User: Which two proteins are these? Give me the sequences first.

Advisor: The target is the TATA-box-binding protein from a Nitrososphaerota archaeon, or possibly one domain of it. The binder is a 65-residue minibinder.

Target: MALSVPIIDIVNVIASAKFENTIDLEKTIERIPQTEYNPSKFPGLVLRLSFPKASVLIFESGKMICTGTKSKEQSIRAINSVMSRLAIHGIDLGEKEPEIEVQNMVASVNLKGVINLEKCARILPKSMYEPEQFPALIYRSDSPAVMLVFGSGKLVCTGNKTEEDIFRAVASLHCILEEKWLISYN
Starting binder: MSEREELLEIARNHRRFARILRRAADSLSDSERSREQKRQFREQARLLEEIAEMLERMAERMARQ

A model of the two together, with the target as the first chain:
């Protein structure tokens, strides 16, 4: 019988792209719906997408920032959708295809069990737990990931650039917690 | 790079994007159409800020050891 299957929910992905050409934001807002641009308050044009659901910030420099997606794939699709829309309306981004880079990825995790954080702090290498200052244990594996581990069995995982790395880091920690009897189920 | 410096680098990344999202939210009109987008930007920023604060507190403790 499986003891627990974690729920991993990627709650936000932020990705960026840099295009060769500058972008005329005044022309963009005139031609493209679902945009707002208020340069006295923010240098970027804000574009809302419904599919995938995302917000894309477009800067005169040719930089774009995509946020509110749930995967790198959705971010790539969102940025490509904006590229196509700009091109159709005569806004030239240049000849080079941009590199779309994940800048930030946050996952919320539920291990569905209660975790003994005091025992984790004694047993797990690369962990730090100061309950008087912070209610979660900080766990770092050999990956760039940082996991905030709560006694409730909730995790926050950040610092990864791919979904696969998140899934691998969570599975690794979950396995350790079960092997060392650090997590309890109902 | 030290463990402390790595935590601070992650925290700085989170704060950079939180600031961008808050400024973007503030730039949107108060229309009904834009209200959900403003809320989403602010919620995303708050998440990033909370994570950054947690990492920074831990990094500060490491500096005192």
């Amino acid at each position: 019988m499986a003891l627990s299957v974690p729920i991993i929910d990627i709650v936000n992905v932020i990705a960026s792209a840099k295009f060769e050409n500058t972008i005329d934001l005044e022309k963009t807002i005139e031609r493209i719906p679902q945009t707002e641009y208020n340069p006295s308050k923010f240098p970027g044009l804000v574009l809302r997408l419904s599919f995938p659901k995302a917000s894309v910030l477009i800067f005169e420099s040719g930089k774009m920032i995509c946020t509110g997606t749930k995967s790198k794939e959705q971010s790539i699709r969102a940025i490509n959708s904006v590229m196509s829309r700009l091109a159709i309306h005569g806004i030239d981004l240049g000849e080079k295809e941009p590199e779309i880079e994940v800048q930030n990825m946050v996952a919320s995790v539920n291990l569905k069990g209660v975790i003994n954080l005091e025992k984790c702090a004694r047993i797990l290498p690369k962990s730090m737990y100061e309950p008087e200052q912070f209610p979660a244990l900080i766990y770092r594996s050999d990956s760039p990931a940082v996991m905030l581990v709560f006694g409730s069995g909730k995790l926050v995982c950040t610092g990864n650039k791919t979904e696969e790395d998140i899934f691998r880091a969570v599975a690794s920690l979950h396995c350790i917690l079960e092997e060392k009897w650090l997590i309890s189920y109902n | 790079m030290s463990e402390r410096e790595e935590l601070l680098e992650i925290a700085r990344n989170h704060r950079r994007f939180a600031r961008i999202l808050r400024r973007a939210a503030d730039s949107l009109s108060d229309s009904e159409r834009s209200r959900e987008q403003k809320r989403q930007f602010r919620e995303q920023a708050r998440l990033l800020e909370e994570i950054a604060e947690m990492l920074e507190r831990m990094a500060e403790r490491m500096a005192r050891q």

User: Where does the binder sit, and how solid is the evidence?

Advisor: Its two helices lie across target strands that mix greasy residues (I14, V46, L57, I65, V106, V146) with polar ones (N12, T67, N104, T158). Around them, target loops add F42, M128 and F134, plus charges such as E36, K53 and E130. Structures and outcomes alike are computed, not measured: each effect comes from comparing the interface scores that a structure-prediction model gives. Whether any design really binds is unknown.

User: Start with A24→Q. A24 is on the binder's first helix, against the target's F42 and L57. What's the verdict?

Advisor: Unfavourable, with far weaker predicted binding, so the start remains the best design so far. Q24 has no reliably modelled position. A likely reason is that glutamine is bigger and more polar than alanine, which suits a spot beside F42 and L57 poorly.

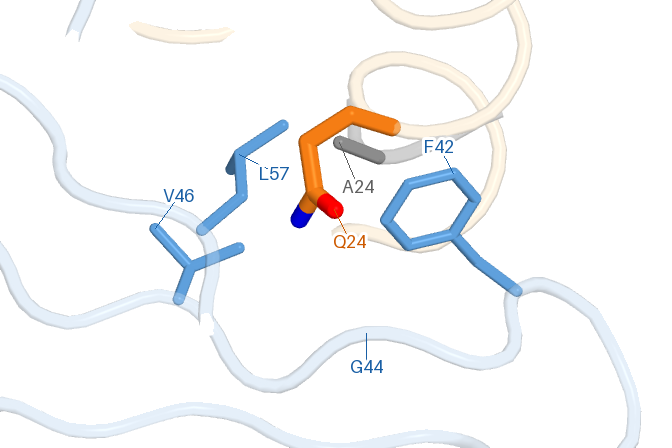
A24→Q in close-up, with the old side chain gray, the new one orange and the target's F42, G44, V46 and L57 blue. These views use one predicted model apiece and draw its polar contacts as dashes; the text follows the consensus of the predictions, so the two can differ.

User: Now the same alanine goes smaller, A24→G. Better, worse or tie?

Advisor: Worse, by prediction, and it is dropped. G24 only grazes the target's F42, and N13 of the binder loses its hydrogen bond to the backbone of the target's Q103. Glycine has no side chain to fill the space and tends to loosen a helix, which probably hurts here.

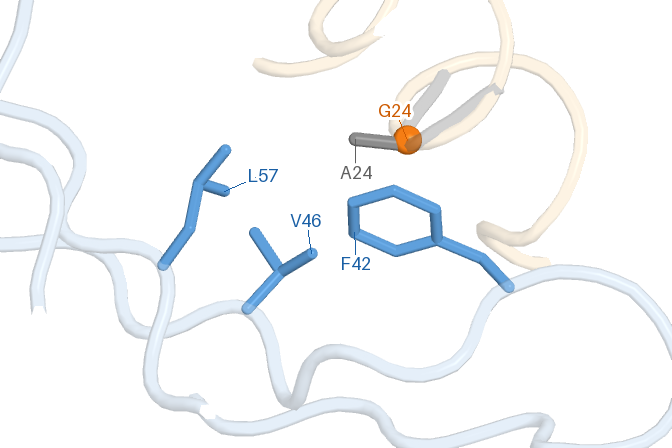
A24→G beside the target's F42, V46 and L57.

User: Next is L21→K. L21 is on the first helix and rests on the target's T67. How does predicted affinity change?

Advisor: Predicted affinity rises, and this becomes the best design so far. K21 lies against the target's I14 and hydrogen-bonds to T67. Lysine plausibly suits this mixed spot because its long chain can touch a greasy residue while its charged end meets a polar one. A few contacts elsewhere are lost, including the one between the binder's I20 and the target's I65.

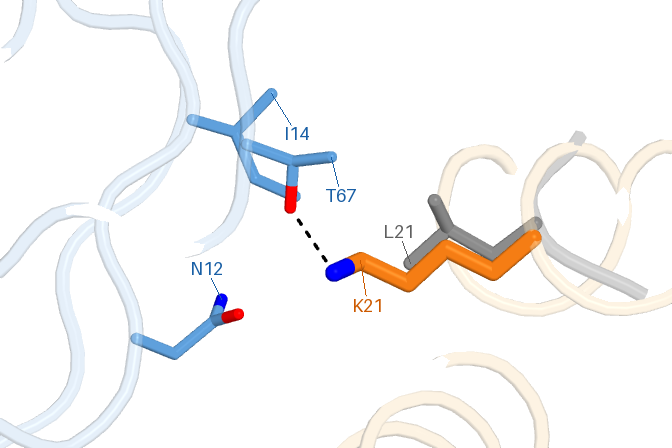
L21→K near the target's N12, I14 and T67.

User: The next round is R16→G. R16 is on the first helix with its positive charge near another, the target's K63. Is removing it favourable or unfavourable?

Advisor: Unfavourable, in the model's view, so R16 stays. G16 has no steady contact with the target, and N13 again loses its bond to the backbone of Q103. Relief from like charges evidently doesn't decide the matter; glycine's flexibility within a helix may cost more.

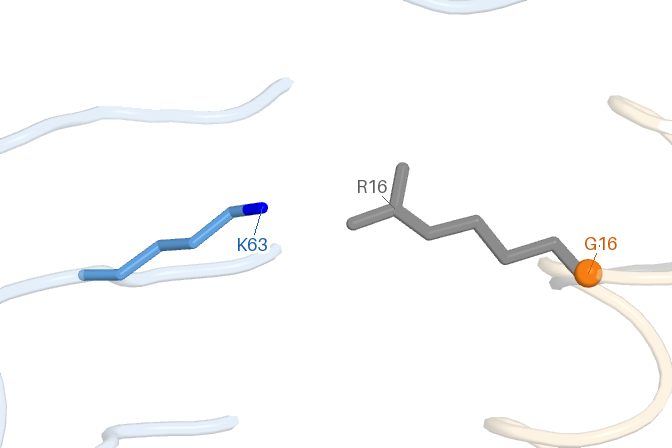
R16→G near the target's K63.

User: Then two changes together, A24→L and S34→D. A24 touches the target's F42, and S34, on the second helix, hydrogen-bonds to the target's E36. How is the favourability of binding affected?

Advisor: It goes down a long way, by prediction, and the pair is rejected. Neither new side chain has a dependable modelled position. Leucine may be too bulky beside F42, and aspartate would bring a negative charge towards the negative E36, but the round can't separate the two.

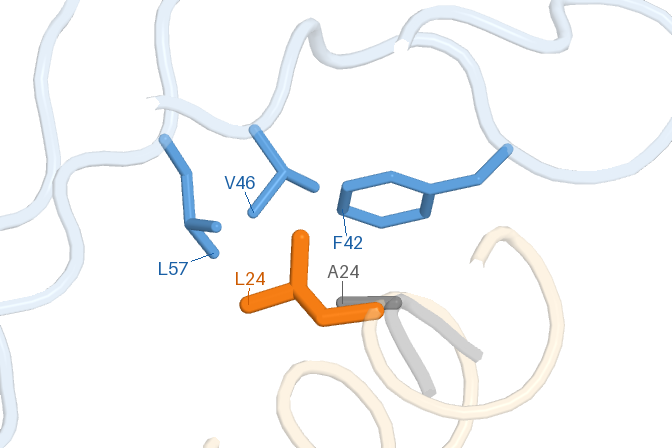
A24→L laid onto the earlier design's pose, near the target's F42, V46 and L57.

User: Next, E3→R, near the start of the first helix. E3 rests against the target's R140. What's the verdict?

Advisor: Neutral: predicted binding is about the same, and E3 is kept. R3 hydrogen-bonds to the backbone of the target's K126 and touches M128, but it also sits near R140, another positive charge. Those gains and that repulsion may roughly cancel.

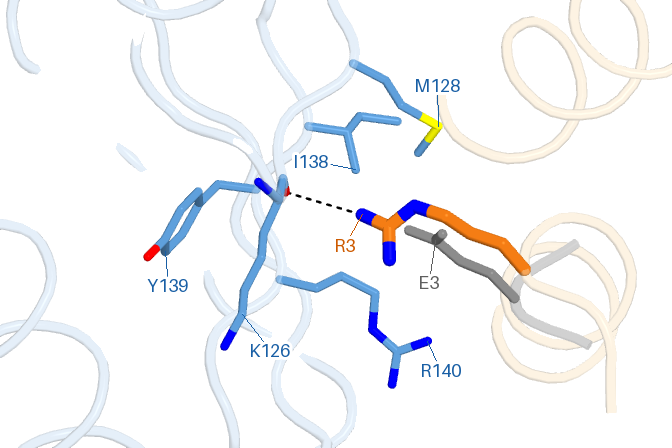
E3→R near the target's K126, M128, I138, Y139 and R140.

User: I20→P comes next. I20 is mid-helix and touches the target's F42. Better, worse or tie?

Advisor: Worse, by a wide margin in the predictions, so I20 stays. P20 can't be placed with any confidence. Proline usually disrupts the middle of a helix, and this helix carries much of the interface.

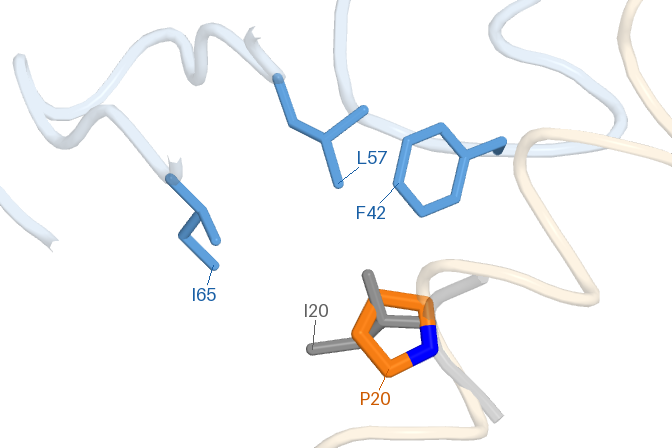
I20→P near the target's F42, L57 and I65.

User: Now a pair, L7→I and L55→Q. L7 touches the target's R140, while L55, on the second helix, sits loosely near I138, V146 and L148. What happens to predicted affinity?

Advisor: Predicted affinity falls steeply, and neither change is kept. I7 still touches R140 and Q55 now rests on V146, but N13 loses its bonds to both Q103 and N104 of the target. Polar glutamine looks out of place among greasy neighbours, though the blame can't be assigned to one change.

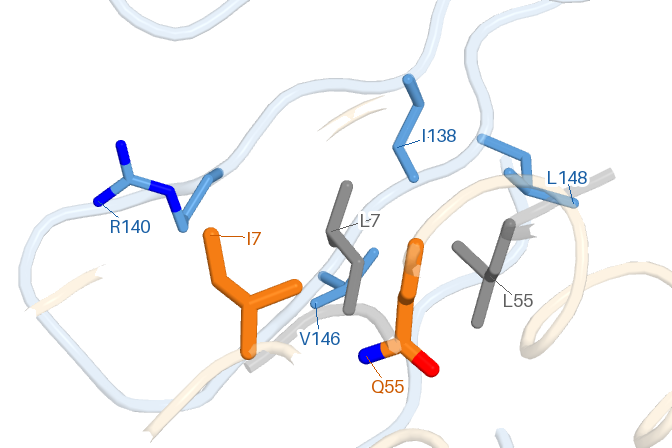
L7→I and L55→Q near the target's I138, R140, V146 and L148.

User: The next pair is R23→E and R61→K. R23 touches the target's F42 from the first helix; R61, on the second, touches M128 and E130 and forms a salt bridge with E130. Favourable or unfavourable?

Advisor: Favourable, as modelled, and both changes carry forward into a new best design so far. E23 still touches F42, and K61 keeps the salt bridge with E130. Old and new contacts are so alike that they don't explain the gain or show which change brings it.

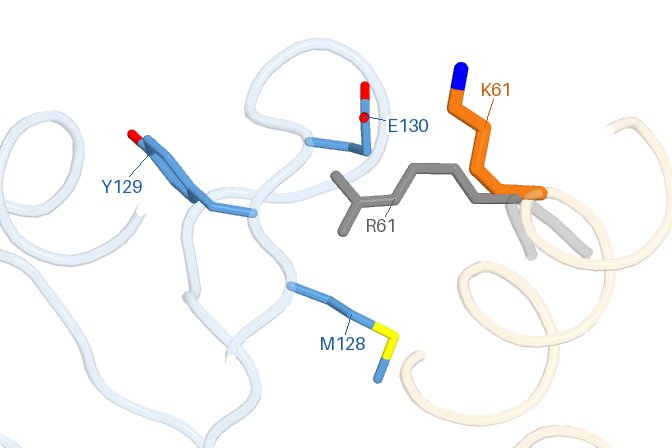
R61→K near the target's M128, Y129 and E130.

User: How is the favourability of binding affected by H14→R with Q44→L? H14 hydrogen-bonds to the target's N104 and T158, and Q44, on the second helix, lies loosely by N12 and T67.

Advisor: It drops sharply, by prediction, so H14 and Q44 stay. Neither replacement settles into a trustworthy position. Leucine can't hydrogen-bond with polar N12 or T67, and arginine is larger than histidine; either could matter.

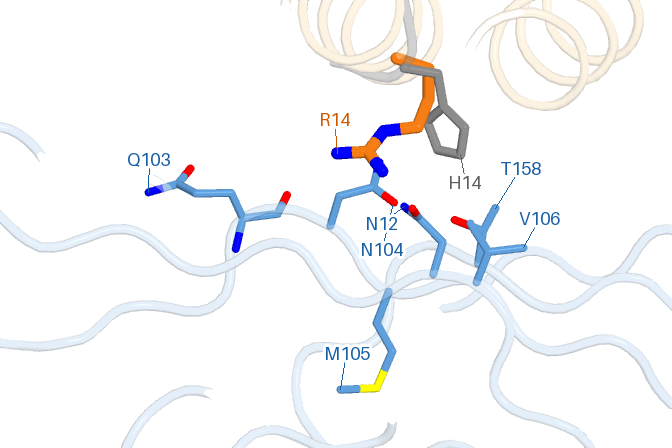
H14→R laid onto the earlier design's pose, near the target's N12, Q103, N104, M105, V106 and T158.

User: Next, E23→L and L28→E. E23 touches the target's F42. L28, in the loop between the helices, lies against the target's E36 and V46. What's the verdict?

Advisor: Unfavourable, with much weaker predicted binding; the best design so far is unchanged. L23 still touches F42, and E28 gains a salt bridge with the target's R48 and a hydrogen bond to S55. Yet the whole pose shifts, and N13 and H14 lose their bonds to N104. The new salt bridge apparently doesn't make up for that.

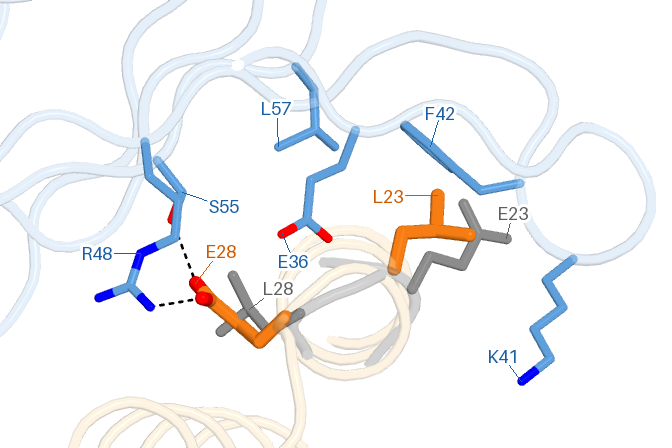
E23→L and L28→E, with the old binder laid onto the new pose, near the target's E36, K41, F42, R48, S55 and L57.

User: Two greasy swaps on the second helix now, F41→L and I51→F. F41 touches the target's V46 and S55; I51 touches V106 and V156. Better, worse or tie?

Advisor: Worse, according to the predictions, and both are dropped. F51 reaches more of the target, adding L148 and T158, but L41 only brushes S55 and T67. Leucine's smaller side chain may fill that spot less well. N13 and H14 also lose hydrogen bonds, so more contact at one position doesn't guarantee a better whole.

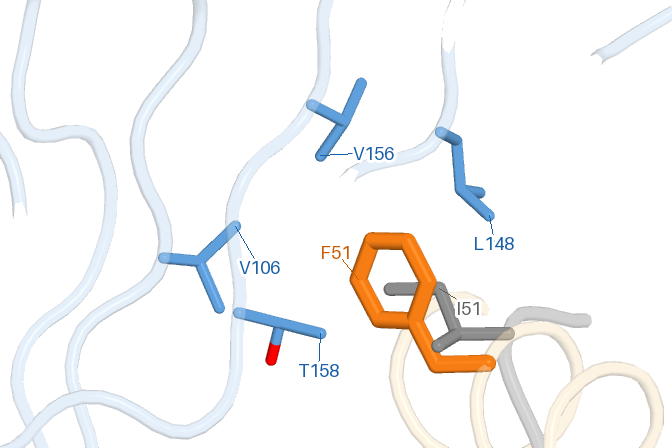
I51→F near the target's V106, L148, V156 and T158.

User: Back to position 3 with E3→F, joined by Q40→D. E3 now barely meets the target's M128 and R140, and Q40, on the second helix, barely meets K53. How does predicted affinity change?

Advisor: Predicted affinity rises, and the pair carries forward as the best design so far. F3 rests on R140, and D40 forms a salt bridge with K53. Opposite charges make D40 an easy gain to rationalise, but the round doesn't show how much each change contributes.

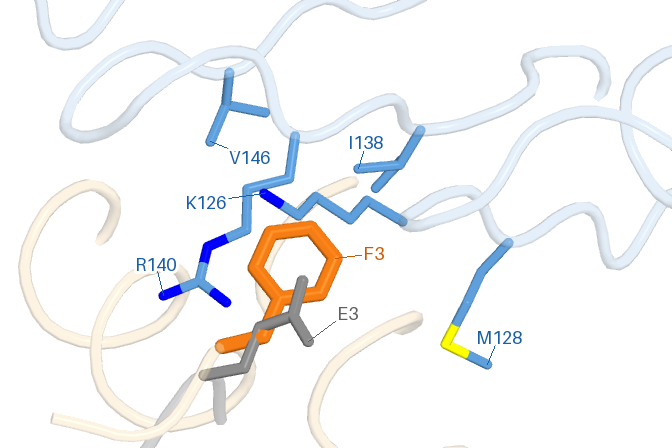
E3→F near the target's K126, M128, I138, R140 and V146.

User: L28→D is tried alone. L28 still lies against the target's E36 and V46. Favourable or unfavourable?

Advisor: Unfavourable, strongly so in the predictions, and L28 stays. D28 forms a salt bridge with the target's K41, but contacts with F42, V46 and E36 are lost nearby. Swapping a greasy side chain for a charged one probably gives up more than the salt bridge returns.

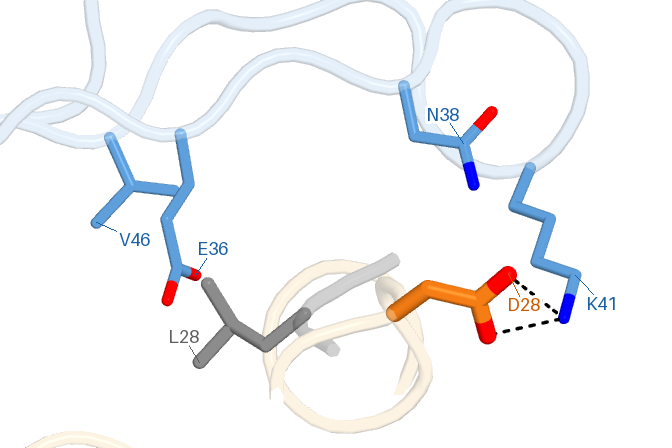
L28→D near the target's E36, N38, K41 and V46.

User: How do S27→N and L55→I together affect the favourability of binding? S27 touches the target's F42 from the first helix, and L55 still sits loosely by I138, V146 and L148.

Advisor: It goes down heavily, by prediction, and the pair is discarded. N27 keeps F42 and hydrogen-bonds to the backbone of K41, but I55 has no steady contact and N13 loses its bonds to Q103 and N104. Isoleucine's different shape may fit less well, though the changes aren't separated.

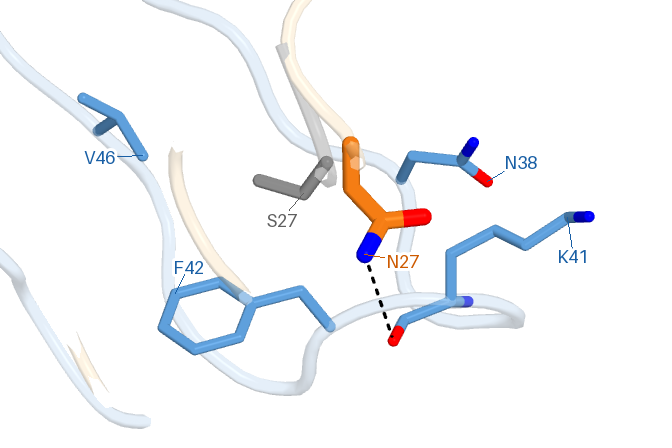
S27→N near the target's N38, K41, F42 and V46.

User: Now two tryptophans, K21→W and R33→W. K21 touches the target's I14 and hydrogen-bonds to T67. R33, on the second helix, touches R48 and bonds to it through its own backbone. What's the verdict?

Advisor: Unfavourable: predicted binding weakens, and K21 and R33 stay. W21 spreads over I14, L57, I65 and T67, and W33 lies on the target's Q34, T35 and E36. Meanwhile, N13 and H14 lose their bonds to Q103 and N104. Such bulk may disturb the fit nearby.

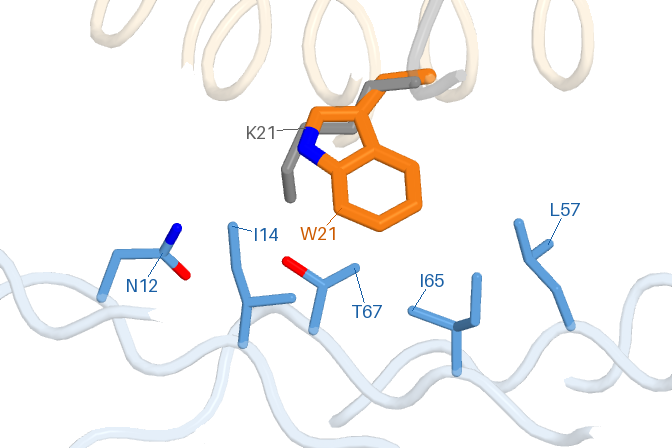
K21→W near the target's N12, I14, L57, I65 and T67.

User: And F3→Y with E6→W? F3 touches the target's R140, while E6, also on the first helix, forms a salt bridge with R140 and hydrogen-bonds to S143. Better, worse or tie?

Advisor: Tie, as far as the model can tell, so F3 and E6 are kept. Y3 touches I138 as well as R140. W6 gives up the salt bridge but rests on P144 and hydrogen-bonds to its backbone, which may offset the loss.

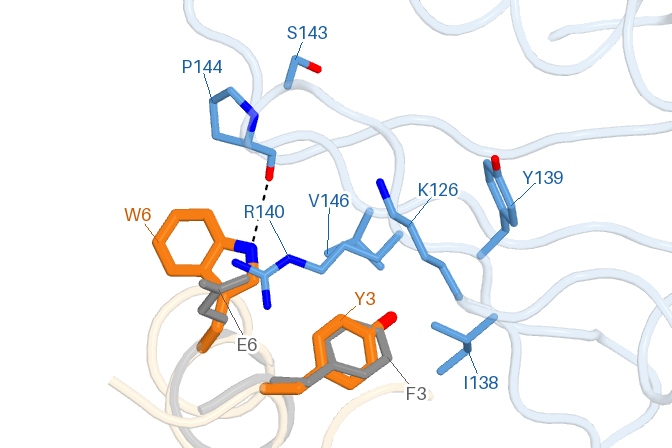
F3→Y and E6→W near the target's K126, I138, Y139, R140, S143, P144 and V146.

User: So which design ends up on top?

Advisor: The one with E3→F, L21→K, R23→E, Q40→D and R61→K. It is predicted to be far better than the start, and its modelled interface is confident.

Final binder: MSFREELLEIARNHRRFARIKREAADSLSDSERSREQKRDFREQARLLEEIAEMLERMAEKMARQ

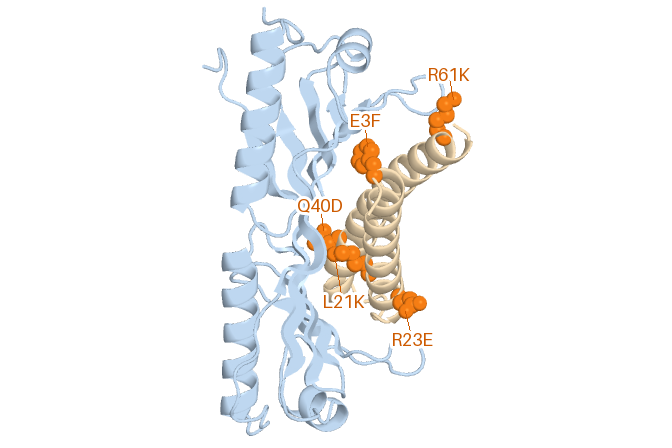
The whole final complex, with the target pale blue, the binder pale orange and the side chains that differ from the start as orange spheres.

User: What does this target want from a binder?

Advisor: The predictions favor a small residue at position 24, against the target's F42: glutamine and glycine both lose alone, and leucine loses alongside another change. They favor a greasy residue at 28, by V46, since aspartate fails alone and glutamate fails in a pair, despite new salt bridges. Position 21 favors lysine, which can meet both I14 and T67; leucine is worse, and tryptophan loses in a pair.

Charge seems to help at the edges, with D40 facing K53 and K61 facing E130, though both arrive in pairs. Position 3 is forgiving: arginine ties with glutamate, and tyrosine, tried with E6→W, ties with phenylalanine.

Keep the first helix intact, avoiding proline at 20 and glycine at 16 or 24. Leucine at 55, histidine at 14 and glutamine at 44 also look worth keeping, but only paired changes test them. Finally, watch N13. Its hydrogen bond to the backbone of Q103 disappears in many of the losing designs, though N13 itself is never changed, so that is a clue rather than a proven cause.